The target is protein-disulfide reductase from Cucujiformia.

Target sequence: MKDAEDSVPSVNTAKYLDEKVNIETLVGKHILTKDGQVISVCRHFKAKKILIYFFSAAWAPAIDVIARLKSLYVENLNRNTRMEIIFVSSDTDESTFNQYFAEQGPWCAIPFRSAICDELRWMYGITCLPQIIVIRTDGTVITRKGKDELESLGNNVIVCWAEYIQQ

Starting binder sequence: SRKREIRREIVRMLLRRSAISQDPNFRKLLFLLLRSEDEEEIEKAMEKILAFLEEAAEEAKKAGNTGYEEVLEEYKEAIKKYRQ

The two are predicted to dock like this:
Amino acid sequence: MKDAEDSVPSVNTAKYLDEKVNIETLVGKHILTKDGQVISVCRHFKAKKILIYFFSAAWAPAIDVIARLKSLYVENLNRNTRMEIIFVSSDTDESTFNQYFAEQGPWCAIPFRSAICDELRWMYGITCLPQIIVIRTDGTVITRKGKDELESLGNNVIVCWAEYIQQ
Amino acid sequence: SRKREIRREIVRMLLRRSAISQDPNFRKLLFLLLRSEDEEEIEKAMEKILAFLEEAAEEAKKAGNTGYEEVLEEYKEAIKKYRQ
């Protein structure tokens, strides 16, 4: 039930909201690579323009979504669309987190037990898993329905998301 | 820290008002409030949120909706606590 809260009253938010958000605010200072290295977010995202959050946990079946994300990752490399996938884990046990991340593709993860994981789930209203949120690296939201779009369009969805790099 | 936890509480309170949290420009202010390590940037975000809530409460009141007055007062109390 959202009728009283479906829209913000007639307020021109642009005059309050001209700030750009940096990548460390969106991801944190460090991320975990597939190889187990902890690396700098600022350096890693220097040439990236699209951030794909993959919200998941080992207890939430995501085999099909992971397979589609693996295929998309290859397409990103082939097209050089300058995107990165970041696993945002809801796992509460580090061994489980590591095992599940190892089953995923060659993308990155927010380190286990980072406070930003809860904060991202709050900010995007993540109440069930898995979910995919796609944003520009400046914080502009491309889509909150990334899972549905990936499922319906397959690898072609990267064309739609990449249009936001040029805008 | 105490100050960071207060900012987390403020952001969670504002996010429970689903309409306000759906504005992508406003969301950027919430990210700054929540995640910035620069106190000047935090203060700027806090003032912009305040100005937005003051205008939203006034506009909502014209339409007979007093819910934003409560949000505004809760926010004012929270930023006062933050600045102590």

Every structure and every effect on binding described here comes from computation, not from experiment.

## Candidate 1

Problem: Lys48Asp/Ala56Gln/Tyr68Arg in the binder: keep or toss, binding-wise?

Solution: Toss; predicted binding worsens sharply. In the parent sequence, binder Lys48 on helix 4 forms a salt bridge with target Glu19, while binder Ala56 and Tyr68 rest against target Pro9. The variant cannot be placed reliably on the target. Aspartate would probably repel the glutamate, and the other new side chains may be too polar for proline's ring, but their effects cannot be separated.

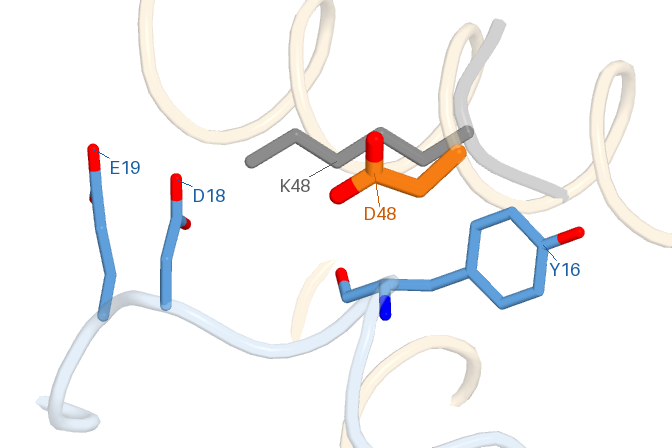
Lys48Asp near target Tyr16, Asp18 and Glu19, with the old side chain gray, the new one orange and target residues blue. Here and below, any dashes link polar atoms that lie close in one sampled model; the text follows the consensus of the predictions, so the two can differ.

## Candidate 2

Problem: Is the Arg17Ile/Ala56Asn variant worth pursuing for binding?

Solution: No, it is predicted to bind worse, so the parent sequence stays. Binder loop position 17 only grazes target Glu5 with either side chain. At binder position 56, the larger, polar asparagine meets target Val8 instead of Pro9. Binder Phe26 gains contact with target Tyr16, but binder Leu15, Leu29 and Ala51 lose target Met123, Leu17 and Tyr16, respectively. That loss of hydrophobic packing may explain the decline.

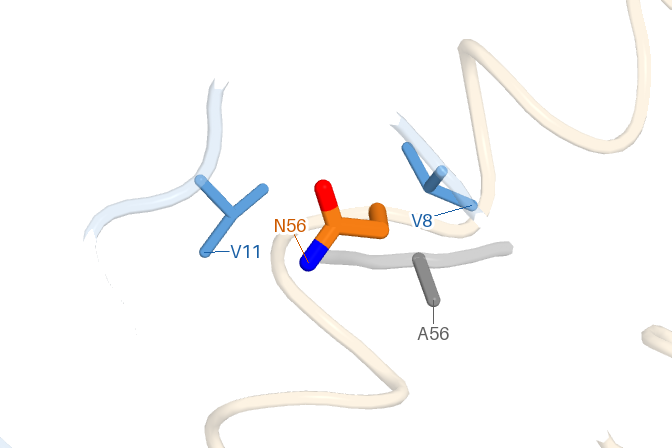
Ala56Asn near target Val8 and Val11, with the old binder laid onto the new pose.

## Candidate 3

Problem: So if I introduce Val11Met/Ala19Gly, does binding go down?

Solution: No, predicted binding goes up, and this becomes the parent sequence. Binder Ala19 on helix 2 only brushes the target's N-terminal stretch, whereas Gly19 makes a backbone-to-backbone hydrogen bond with target Asp6, perhaps allowed by glycine's flexibility. Binder position 11 goes from a faint touch on target Met123 to no lasting contact.

The pose also shifts. Binder Arg27 and Lys28 gain hydrogen bonds to the backbones of target Trp122 and Gly139, while binder Arg4 and Arg8 lose their salt bridges to target Glu119. Neither mutation can take the credit alone.

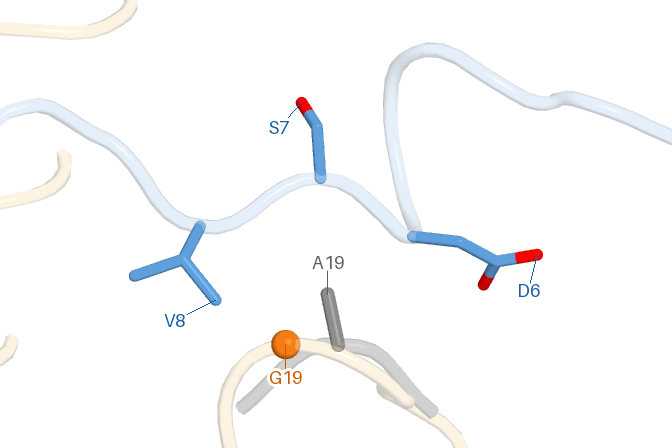
Ala19Gly near target Asp6, Ser7 and Val8, with the old binder laid onto the new pose.

## Candidate 4

Problem: Lys28Leu/Ala45Leu/Ala78Val: keep or toss?

Solution: Toss; computed binding is far weaker. On helix 3, binder Leu28 retains contact with target Met123 and adds Leu17, but lacks the amine that hydrogen-bonds to the backbone of target Gly139. Binder Glu41 also loses contacts with target Val21 and Asn22. Binder positions 45 and 78 make no stable target contact before or after, so any harm from their added bulk is probably indirect.

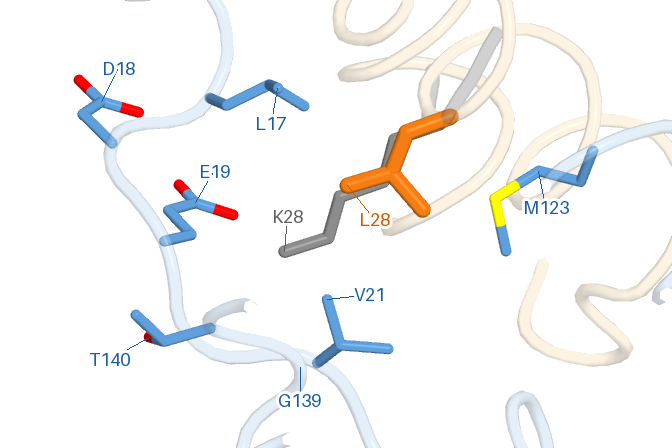
Lys28Leu among target residues including Leu17, Met123 and Gly139.

## Candidate 5

Problem: Is Asn25Ser/Arg35Leu worth pursuing?

Solution: No, it is expected to bind much worse. In the parent sequence, binder Asn25 hydrogen-bonds to target Thr13 and touches Leu17, while binder Arg35 lies against target Ile116 and forms a salt bridge with Glu119. No dependable pose emerges for the variant. Leucine cannot supply the charge, and serine may be too short for the hydrogen bond, so both ends of helix 3 may loosen.

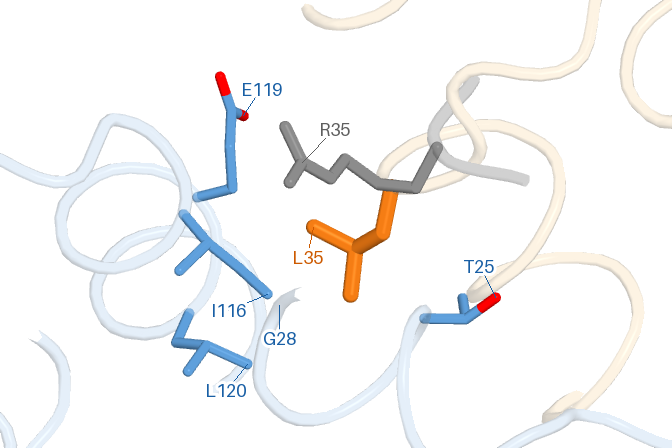
Arg35Leu with nearby target residues including Thr25, Ile116 and Glu119.

## Candidate 6

Problem: If I introduce Arg16Glu/Glu37Val/Ala60Met, does binding go down?

Solution: Yes, predicted binding drops, and the mutations are set aside. Binder loop position 37 trades its salt bridge with target Lys29 for packing against Asn22 and Glu24 and a backbone hydrogen bond to Thr25. Binder Met60 reaches target Ser7 and Pro9, and binder position 16 loses a marginal contact with target Asp6. The salt bridge from binder Lys48 to target Glu19 disappears too. The new packing apparently fails to repay the lost charge pairs.

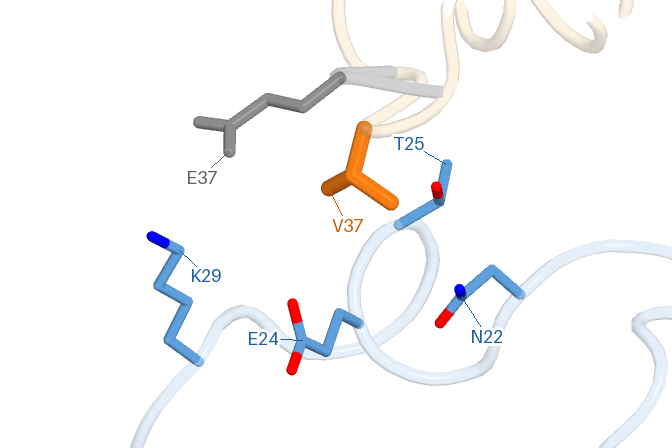
Glu37Val beside target Asn22, Glu24, Thr25 and Lys29.

## Candidate 7

Problem: Phe31Tyr/Leu32His/Arg35Met: keep or toss, binding-wise?

Solution: Toss; modelled binding falls steeply. Binder Phe31 normally nestles among target Thr25, Ile116, Glu119, Leu120 and Met123, with binder Leu32 against target Val21. The variant's placement is too uncertain to read new contacts. Plausibly, a hydroxyl and a histidine ring are costly to bury on this largely nonpolar surface, and methionine cannot replace the salt bridge from binder Arg35 to target Glu119.

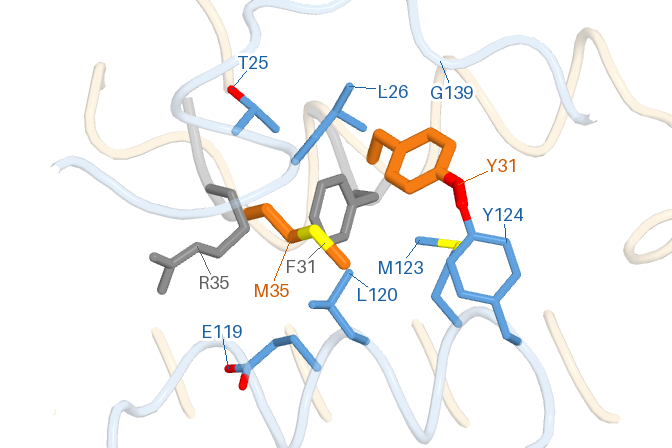
Phe31Tyr/Arg35Met with target residues including Thr25, Leu26, Glu119, Leu120 and Met123.

## Candidate 8

Problem: Is the Lys28Tyr/Leu32Ala/Glu59Phe variant worth pursuing for binding?

Solution: No, it is predicted to bind far worse. Binder Tyr28 spreads across target Leu17, Glu19, Val21, Met123 and Gly139, hydrogen-bonding to the backbone of Glu19 instead of Gly139. However, binder Ala32 scarcely reaches target Val21, which leucine covers, and binder Phe59 merely keeps the existing contact with target Val11. A gap left by alanine could outweigh the tyrosine's broader contact, although no mutation is tested alone.

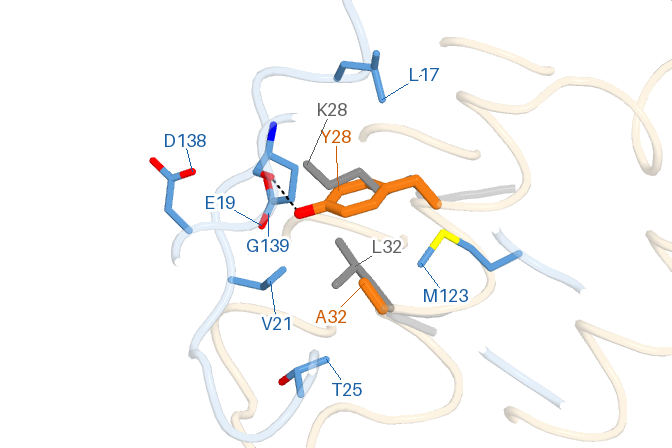
Lys28Tyr/Leu32Ala with target residues including Leu17, Glu19, Val21 and Met123.

## Candidate 9

Problem: So if I introduce Arg27Glu/Glu55Ile, does binding go down?

Solution: Yes, the predicted drop is large, and the parent sequence stands. Binder Arg27 lies along target Trp122 and Met123 and donates a hydrogen bond to the tryptophan's backbone, which a charged glutamate cannot do. Binder Glu55 pairs with target Lys15 and hydrogen-bonds to Tyr16, and isoleucine can do neither. Either loss could matter, but the variant gives no trustworthy pose to inspect.

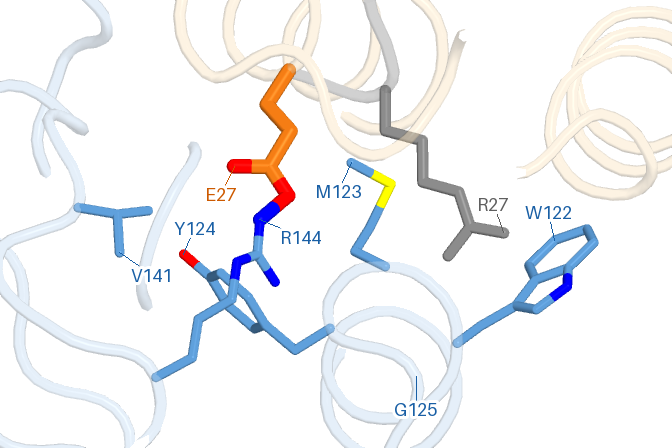
Arg27Glu near target residues including Trp122, Met123 and Arg144.

## Candidate 10

Problem: Glu41Lys/Asn65Asp: keep or toss?

Solution: Toss; predicted binding worsens greatly. Binder Glu41 on helix 4 sits against target Val21 and hydrogen-bonds to Thr25 and to both the backbone and side chain of Asn22. Lysine only skims this region, probably because its charged amine cannot accept hydrogen bonds as a carboxylate does. Binder loop position 65 loses only faint contacts with target Ala4 and Glu5, making Glu41Lys the likelier cause.

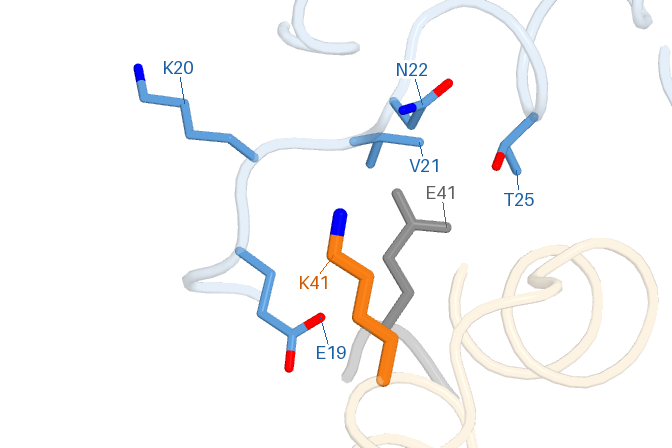
Glu41Lys beside target Glu19, Lys20, Val21, Asn22 and Thr25.

## Candidate 11

Problem: Is Arg27Met/Phe52Tyr worth pursuing?

Solution: No, its computed binding is much worse. Binder Met27 touches target Met123, Tyr124 and Val141 but gives up arginine's hydrogen bond to the Trp122 backbone. Binder Tyr52 keeps phenylalanine's partners, target Val11, Thr13 and Tyr16. The pose shifts: binder Arg8 regains its salt bridge to target Glu119, but binder Lys28 loses its bond to target Gly139, and binder Phe31 leaves target Ile116. The damage may come from unseating helix 3.

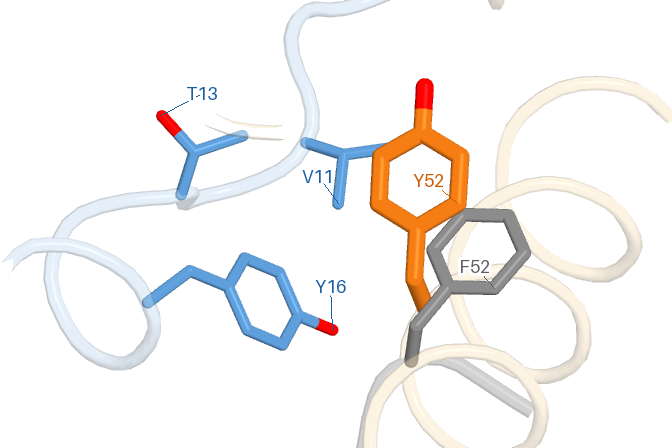
Phe52Tyr beside target Val11, Thr13 and Tyr16.

## Candidate 12

Problem: If I introduce Arg7Lys/Lys28Phe/Phe52Ile, does binding go down?

Solution: No, it is predicted to go up, and this variant becomes the parent sequence. Binder Phe28 gives up the hydrogen bond to target Gly139 and settles among target Leu17, Val21, Leu26 and Met123, a hydrophobic cluster that should suit a nonpolar ring. Binder Ile52 keeps target Thr13 and Tyr16 but loses Val11, while binder position 7 stays off the interface. Elsewhere, binder Met11 and Leu29 pick up target Trp122 and Leu17, and binder Lys48 bonds to the backbone of target Tyr16. The new ring is an appealing explanation, but the gain belongs to the whole set.

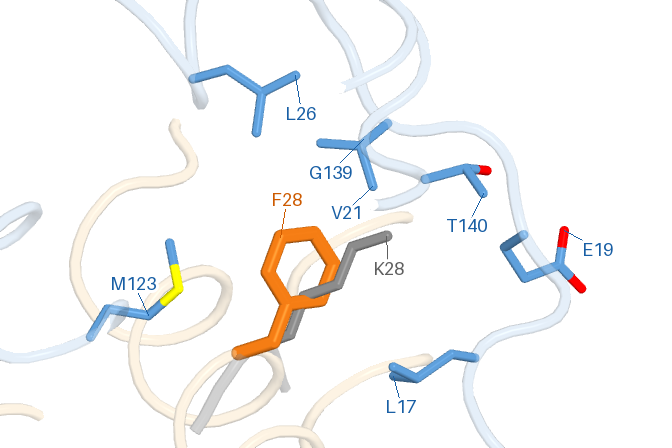
Lys28Phe among target residues including Leu17, Val21, Leu26 and Met123.

## Candidate 13

Problem: Phe28Lys/Ser36Ala/Glu41Lys: keep or toss, binding-wise?

Solution: Toss; modelled binding is far poorer. Binder Lys28 recovers its hydrogen bond to target Gly139 but abandons Val21, Leu26 and Met123. Binder Lys41 again forfeits the hydrogen bonds to target Asn22 and Thr25, and binder position 36 loses a light touch on that threonine. The result fits a preference for binder Phe28 and Glu41 without showing which matters more.

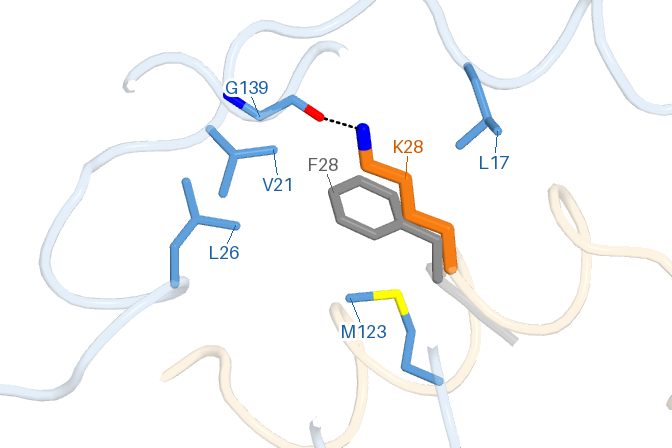
Phe28Lys among target Leu17, Val21, Leu26, Met123 and Gly139.

## Candidate 14

Problem: Is the Glu9Arg/Ser18Arg variant worth pursuing?

Solution: No, it is expected to bind worse. Neither original residue holds the target steadily, nor does binder Arg9. Binder Arg18 forms salt bridges with target Asp3 and Asp6 and leans on Glu5. Despite small packing gains elsewhere, binder Leu15 loses target Trp122, and binder Leu34 and Arg35 stop packing against target Glu119. These mixed changes do not clearly explain the decline.

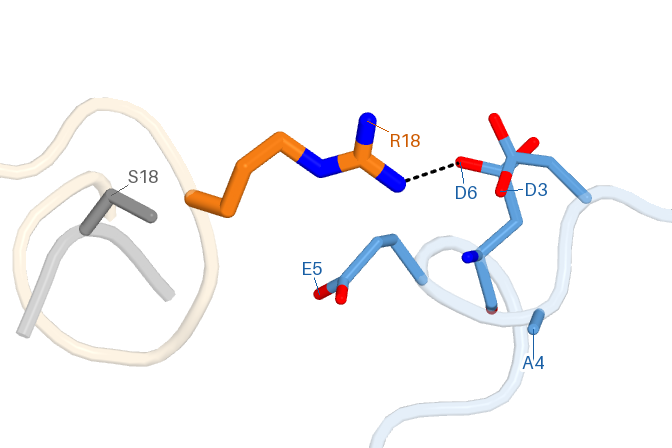
Ser18Arg beside target Asp3, Ala4, Glu5 and Asp6.

## Candidate 15

Problem: So if I introduce Phe31Gln/Glu41Asp/Lys44Tyr, does binding go down?

Solution: Yes, predicted binding drops sharply, so the parent sequence is retained. With no reliable pose for the variant, only the old contacts offer clues. Binder Gln31 would bring a polar amide to target Leu26, Ile116, Leu120 and Met123. Binder Asp41 keeps its charge but may fall short of target Asn22 and Thr25, and binder Tyr44 cannot preserve lysine's salt bridge with target Glu19.

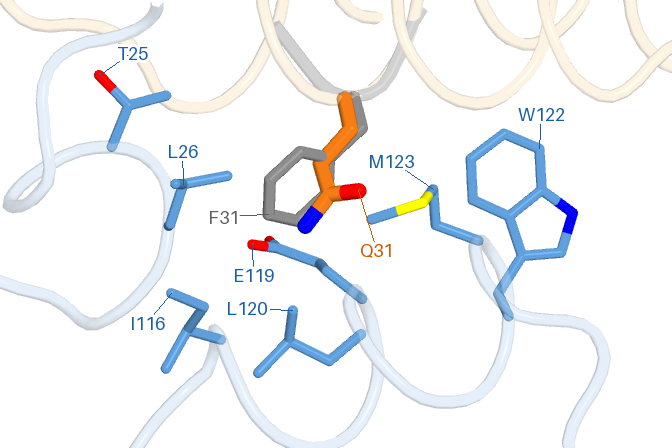
Phe31Gln near target residues including Leu26, Ile116, Leu120 and Met123, with the variant laid onto the earlier design's pose.

## What the predictions favor

Candidate 12 is the best design overall, with a confidently modelled interface and far better predicted binding than the start. It carries Arg7Lys/Val11Met/Ala19Gly/Lys28Phe/Phe52Ile.

Final binder sequence: SRKREIKREIMRMLLRRSGISQDPNFRFLLFLLLRSEDEEEIEKAMEKILAILEEAAEEAKKAGNTGYEEVLEEYKEAIKKYRQ

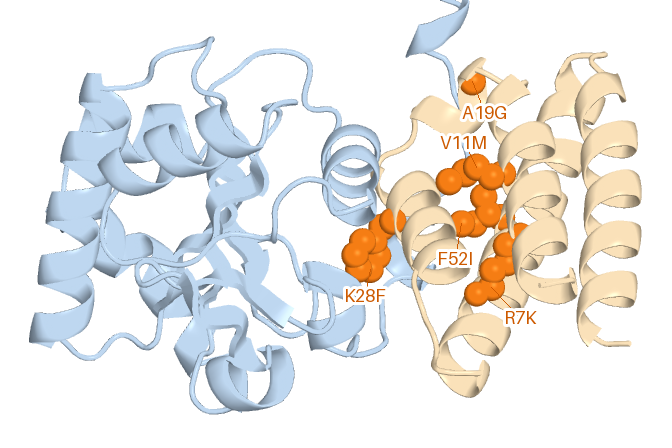
The whole final complex, with the target pale blue, the binder pale orange and side chains that differ from the start as orange spheres.

Because the mutations come in groups, preferences at single positions are inferences. The predictions favor a nonpolar face on binder helix 3, where Phe28, Phe31 and Leu32 cover target Leu17, Val21, Leu26, Ile116, Leu120 and Met123. Beside it, binder Met11, Leu15 and Leu30 surround target Trp122, and binder Ile52 meets target Tyr16. Glycine at binder position 19 also accompanies a predicted gain.

Around this core, the predictions favor polar side chains of matching charge and reach. Binder Arg27 donates a hydrogen bond to the backbone of target Trp122, binder Asn25 bonds to target Thr13, and binder Glu41 accepts bonds from target Asn22 and Thr25. The binder's positive Arg35, Lys44 and Lys48 pair with target Glu119, Glu19 and Asp18, and its negative Glu37 and Glu55 with target Lys29 and Lys15.

The predictions disfavor designs that add polarity at binder position 31, make 32 small or polar, replace Arg27 or Glu41, or strip those salt bridges. Extra contacts with the target's N-terminal stretch do not by themselves ensure better predicted binding, so avoid gaining them at the expense of the hydrophobic core and its polar rim.